# Nanobody variants against an Actinomycetota BFN domain-containing protein

The starting design was a 117-residue nanobody that sat against a BFN domain-containing protein from Actinomycetota, using its three complementarity-determining regions (CDRs) and part of its framework. All structures and effects on binding described here were computed, not measured.

Target sequence: MIQVEIVGVRIEMPSNQPLVLLKEQLGERHIPIWIGASEATAIALAEQGVVPPRPLTHDLLCGVVAALGHRIVRVNLTKVEDGVFFAELVFDDGTTVGSRASDAIAVAQRADCSIWAAEALVEEAGVLIADHDDDAETTDADAEAKERQVRQFREFLNDVEPEDFDK

Starting nanobody: EVQLVESGGGLVQPGRSLTLSCAASGFIDVQNEMGWYRQAPGKQRELVAAILGASIQYADSVKGRFTISRDNAKNSIYLQMNSLRPEDTALYYCAAHSHLSMEDPYWGQGTQVTVSS

Computed backbone of the complex, before any changes:
């Protein structure tokens, strides 16, 4: 098992589809995972430290676990098959519950637990990504791409369904 | 310079199958996002399928009927289109992104798929 961390949620062009990017904590490989709009919103809100006035689905899930006297202690990304990522929630009593990768990631943020990936999954799905922001001068094309990404992400968040935020 | 060449389009009857191919040249590798998009007359270009690493995304309208695959040795992607419907009629484009978030995508010229009885 390899520990991974969330880099962020991005809107990929030209598909205009949300993607969560994970990175090996002690390595250079990234794991890109296409996710749904509601899971992307949940992950982005938690990354921004936004606490909704009422619990959304992933907050409610963690609340139910706590109300039953348990907690989620880690999540595992277990395998990828035909472009589909599988995960599990691991509980303090050793119970495991299968999950979509997107839901497990959103849950891990709220449970404040670590995310791990099977070595075989990282070998199959891991990619190397050039690190532009630390050492490279930004070109005009790079700046326009970043601005477009930020604008598209704002538009994506503005289009989120009301049940994701309010009563 | 990155160039994308689509092939495999044509006229087919509803319910039949086609396979589209896209060969990439230039500096494109397994780390690039590649995908299939389509544009019907009078409509906006829409995603059909995309692949990045092991992650695959399909449009809801084609899920279960279309399959994207990638051959990294040939720097190519494929779209297997089964159970074709008249509404699948469009100009199909291949796209590649040389980096996940930093550059505009490269587009091919397109290959026409027409589904008609």

Numbering is sequential along each chain and follows no antibody scheme. Residues belong to the nanobody unless marked as the target's.

CDR2 lay against the target's strands, where S55 hydrogen-bonded to the backbone of target W34. Framework residues Y37, L47 and W107 met the loop bearing target P14 and S15. CDR1 touched target W34 and L128, while CDR3 reached target I129 and the helical region around target R148.

## 1. Q57S/L100V/S101L

Q57S/L100V/S101L was predicted to diminish binding greatly. In CDR2, Q57 had hydrogen-bonded to target Q17 and rested on target W34, while L100 in CDR3 had touched target I129. Shorter side chains may have fallen short of these partners, but the mutant could not be placed reliably.

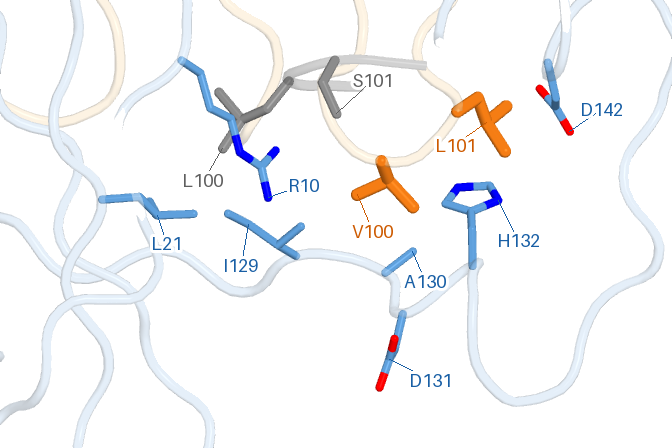
L100V and S101L laid onto the earlier pose, with old side chains gray, new ones orange and target residues, including R10, L21 and I129, blue. The close-ups each come from a single predicted structure, whose polar contacts are dashed; the description keeps to bonds found in a majority of the models.

## 2. S55R/S101Y/E103Y

With S55R/S101Y/E103Y, the modelled interface deteriorated sharply, and no dependable pose emerged. S55 had nestled against target W34 and F85, whereas S101 and E103 only grazed target A145. Arginine may have crowded the serine's site, although the tyrosines could also have contributed.

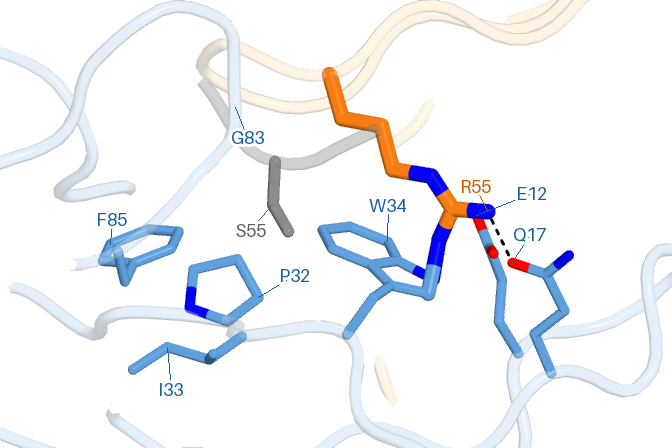
S55R with target P32, W34 and F85.

## 3. S55T/M102Y

S55T/M102Y was expected to reduce affinity substantially. Threonine keeps serine's hydroxyl but adds a methyl group, and tyrosine put a rigid ring where the flexible M102 had met target D142 and K146. Either might have fitted poorly, though the mutant's contacts remained uncertain.

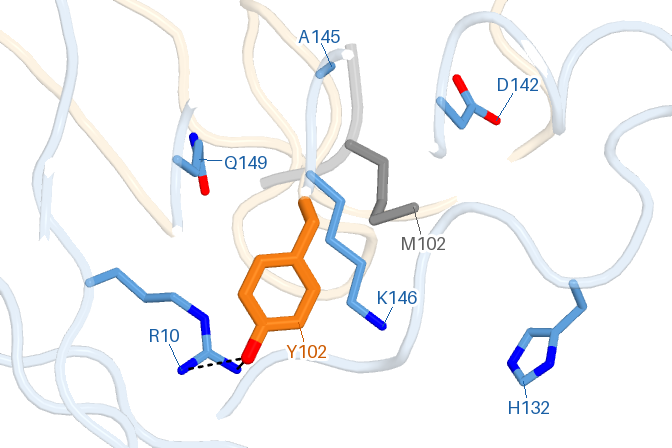
M102Y with target D142, A145 and K146.

## 4. Q31M/S101R

Q31M/S101R was predicted to diminish binding. Q31 in CDR1 had leaned on target L128, and S101 had hardly engaged the target. The substitutions removed a polar amide and added a positive charge, but without a trustworthy pose the cause stayed unclear.

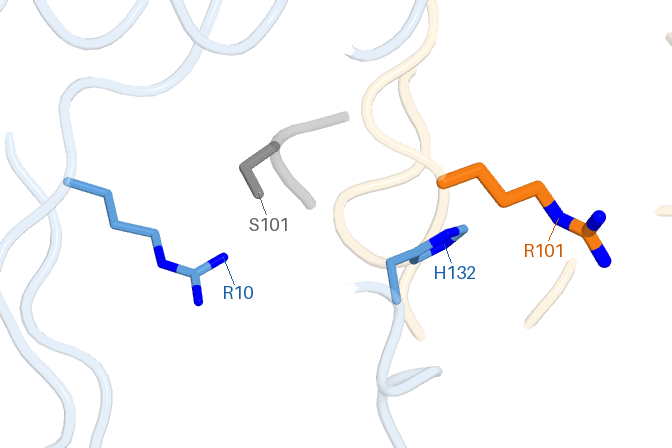
S101R overlaid on the earlier pose, with target R10 and H132.

## 5. Q31Y/S55F/Q57K

For Q31Y/S55F/Q57K, expected affinity fell steeply and the binding orientation was unresolved. Phenylalanine may have been too large for the space beside target W34 and F85, and lysine may have substituted poorly for the amide bonded to target Q17. Neither effect was separable from that of Q31Y.

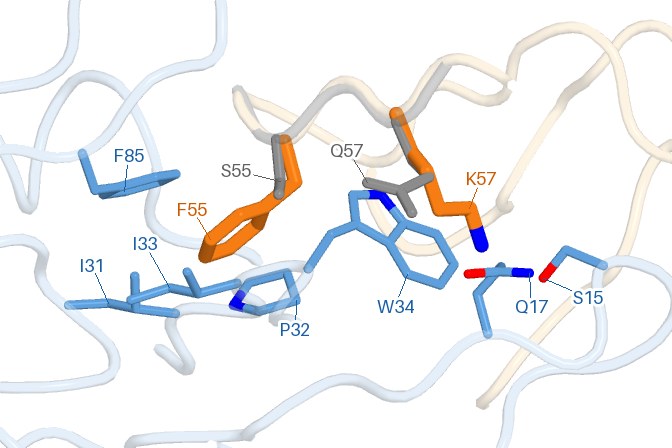
S55F and Q57K superimposed on the earlier pose, with target Q17, W34 and F85.

## 6. S55V

S55V alone made the modelled interface deteriorate severely, leaving no reliable pose. Valine is only modestly larger than serine, but it is branched and lacks a hydroxyl. The result suggested that the site against the backbone of target W34 depended on a compact shape, hydrogen bonding or both.

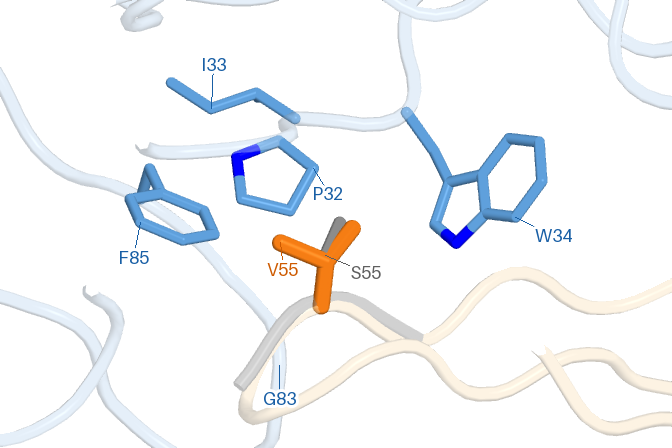
S55V laid onto the earlier pose, with target I33, W34 and F85.

## 7. E33D/A50G/L52F

E33D/A50G/L52F was predicted to diminish binding markedly, and its placement was uncertain. Aspartate retained the negative charge that had lain near target E12, glycine removed a methyl group that had brushed target W34, and phenylalanine enlarged the residue facing target P32. Crowding or a loosened CDR2 was plausible.

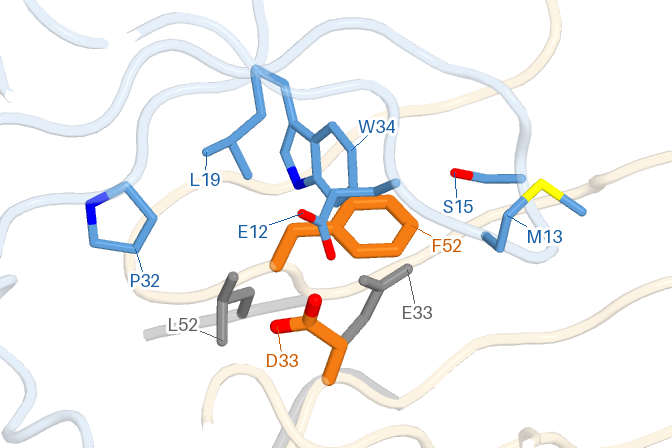
L52F and E33D overlaid on the earlier pose, with target E12, P32 and W34.

## 8. V30R/Q31A

V30R/Q31A was expected to enhance affinity greatly and became the working design. V30 had made no stable contact, whereas R30 hydrogen-bonded to the backbone of target E124 and G126 and lay against target V127. Position 31 exchanged target L128 for target V127. Arginine's long side chain can donate hydrogen bonds to carbonyls exposed at a helix end, which probably anchored CDR1, although the smaller A31 may also have helped.

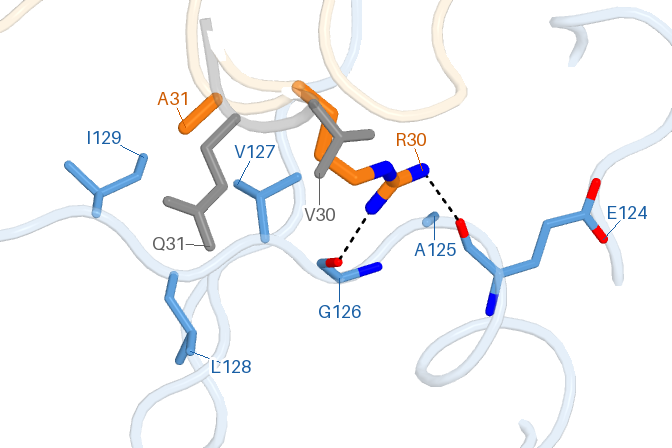
V30R and Q31A with target E124, G126, V127 and L128.

## 9. L52P

Adding L52P to the new working design caused a large drop in predicted binding, with no credible pose. L52 had covered target P32 and W34. Proline offers less hydrophobic reach and constrains the backbone, so it may have both weakened this packing and distorted CDR2.

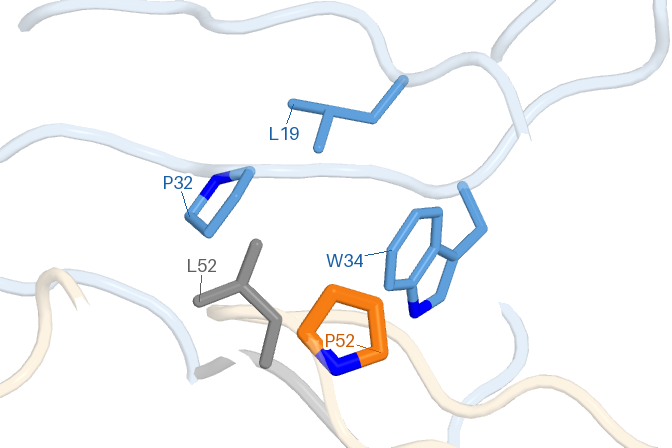
L52P superimposed on the earlier pose, with target L19, P32 and W34.

## 10. A54S/I56D/Q57Y

With A54S/I56D/Q57Y, the modelled interface deteriorated greatly and its geometry became uncertain. A54 had fitted against target V80, E124 and A125, I56 had shared a backbone hydrogen bond with target G83, and Q57 had bonded to target Q17. Added polarity at the first two sites, or a bulky ring at the third, could have unsettled CDR2.

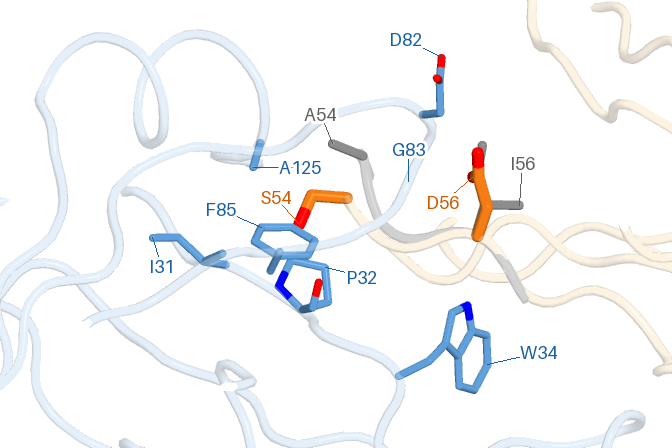
A54S and I56D laid onto the earlier pose, with target D82, G83, F85 and A125.

## 11. A54V/A95G/S101K

A54V/A95G/S101K was expected to reduce affinity sharply. The nanobody shifted, with V54 touching target F85 in place of target V80, G95 making no lasting contact and K101 skimming target D131. R30 and S55 lost their hydrogen bonds to target E124 and W34, respectively. New contacts, including a bond from S55 to the backbone of target G83, apparently did not compensate. Valine's extra bulk may have driven the shift.

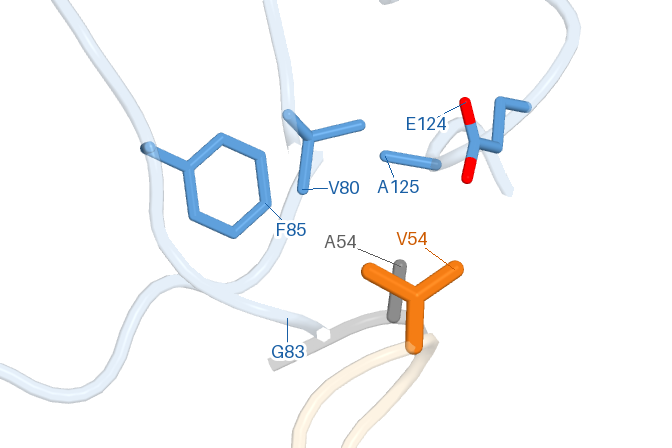
A54V with target V80, F85, E124 and A125.

## 12. E33T/Q57N/M102T

E33T/Q57N/M102T was predicted to boost binding and was carried forward. E33 had hydrogen-bonded to target S15 but sat near the like-charged target E12, whereas neutral T33 hydrogen-bonded to that glutamate. N57 kept contact with target W34 while losing target Q17, and T102 touched target A141 as well as target A145. Relief of charge repulsion was a likely contributor, though it was not tested alone.

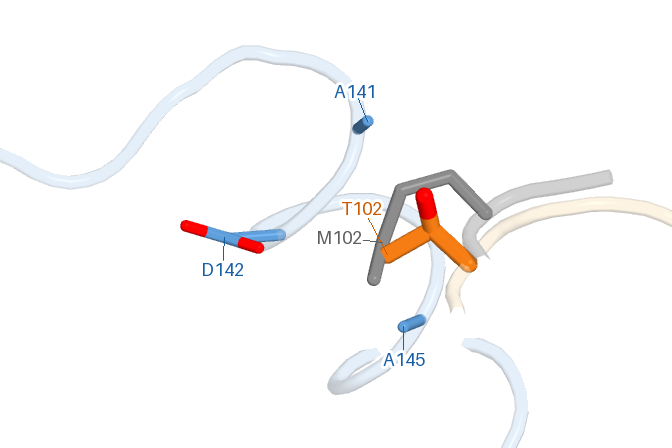
M102T with target A141, D142 and A145.

## 13. L52K/T102Y

L52K/T102Y greatly reduced expected affinity, and the complex could not be modelled with confidence. Lysine brought a charge to a nonpolar contact with target P32, while tyrosine replaced a small residue against target A141 and A145. Charge burial and crowding at the helix were both possible explanations.

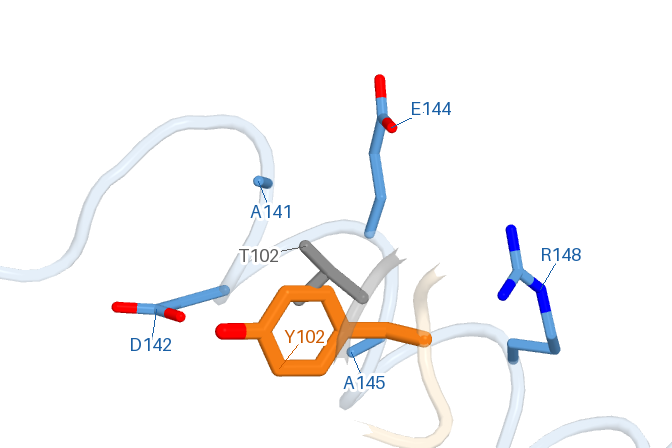
T102Y overlaid on the earlier pose, with target A141, A145 and R148.

## 14. S55M/I56R/N57L

After S55M/I56R/N57L, the modelled interface deteriorated severely, without a settled pose. This CDR2 segment had hydrogen-bonded to the backbone of target W34 and G83. Longer side chains at positions 55 and 56 may have prevented so close an approach, and leucine also removed an amide beside target W34.

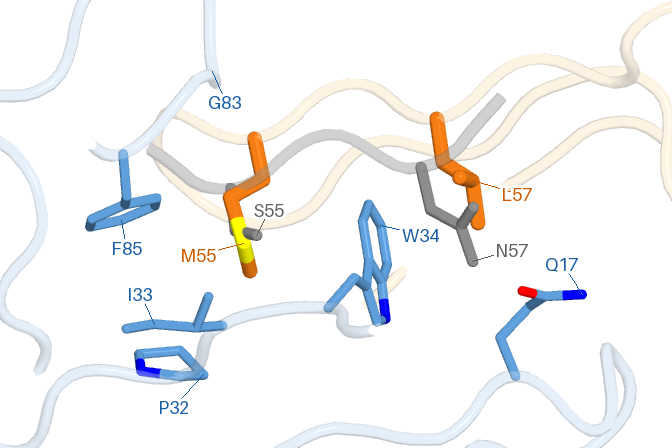
S55M and N57L with target Q17, W34 and F85.

## 15. H99L

H99L was expected to enhance affinity and joined the working design. In CDR3, histidine had only brushed target R10, L21, I129 and Q149, whereas leucine packed against target L21 and I129. An aliphatic side chain probably matched this hydrophobic patch better than the polar imidazole did.

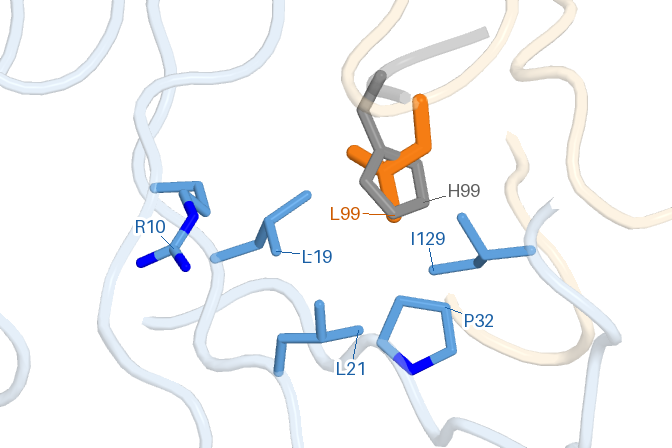
H99L with target R10, L21 and I129.

## 16. P105Y

P105Y was predicted to diminish binding. Proline in CDR3 had rested against target P14, whereas tyrosine met target M13, and elsewhere A31 lost contact with target V127. The compact, rigid proline may have suited the target loop while also holding CDR3 in shape.

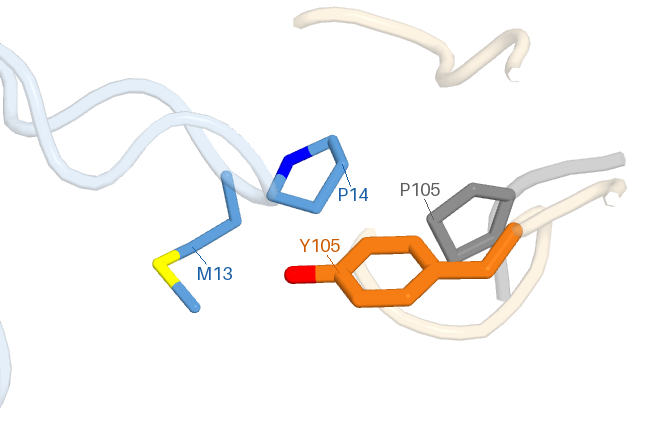
P105Y with target M13 and P14.

## 17. R30K/G53Y/N57W

With R30K/G53Y/N57W, the modelled interface deteriorated substantially. K30 preserved the positive charge but none of arginine's steady contacts. Y53 reached target P32 and V127, and W57 met target Q17 and W34, yet A31 parted from target V127 and A54 from target V80 and E124. The new rings may have displaced their neighbours, and lysine may have been a poorer anchor.

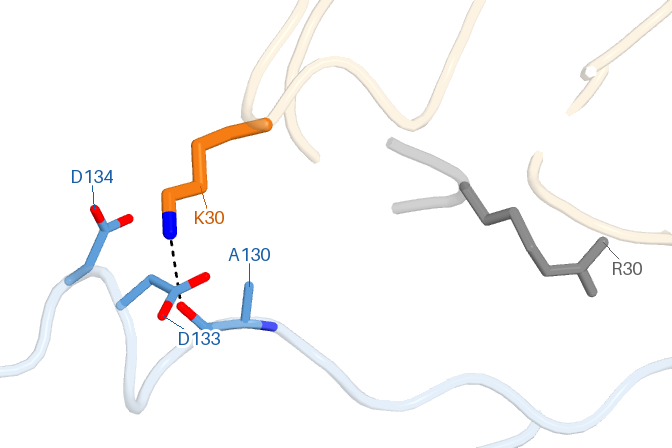
R30K with target A130, D133 and D134, the old nanobody laid onto the new pose.

## The final design and what the predictions favored

The best design overall was mutant 15, which carried V30R/Q31A/E33T/Q57N/H99L/M102T. It had a confidently modelled interface and was predicted to bind far better than the starting nanobody.

Final sequence: EVQLVESGGGLVQPGRSLTLSCAASGFIDRANTMGWYRQAPGKQRELVAAILGASINYADSVKGRFTISRDNAKNSIYLQMNSLRPEDTALYYCAAHSLLSTEDPYWGQGTQVTVSS

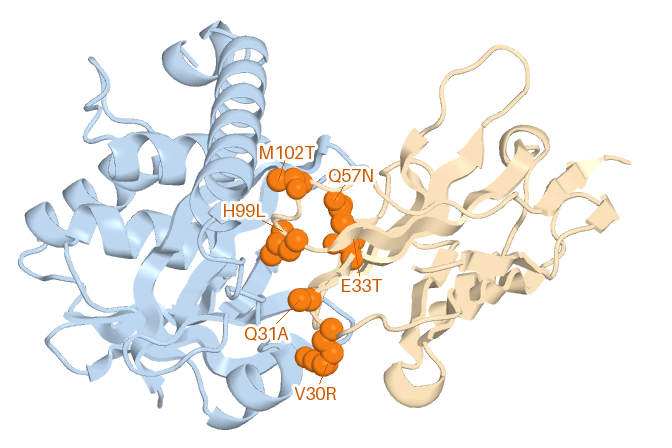
The final complex, with the target pale blue, the nanobody pale orange and side chains that differ from the start as orange spheres.

In CDR1, the predictions favored arginine at position 30, bonded to the backbone of target E124 and G126, together with a small residue at 31. A neutral hydrogen-bonding residue at 33 appeared to suit target E12. In CDR3, they favored leucine at 99 against target L21 and I129 and proline at 105 against target P14, with threonine accommodated at 102. Framework residues Y37, L47 and W107 also contributed contacts but were never varied.

In CDR2, the predictions favored a close fit: leucine at 52 on target P32, alanine at 54 beside target V80, serine at 55 against target W34 and F85, and the backbone of I56 paired with target G83. Every mutant that replaced S55 fared far worse, although only valine was tested alone. With the caveat that most substitutions came in groups, the predictions argued against added bulk at positions 53 to 55, proline or charge at 52, an acid facing target E12, and tyrosine at 102 or 105.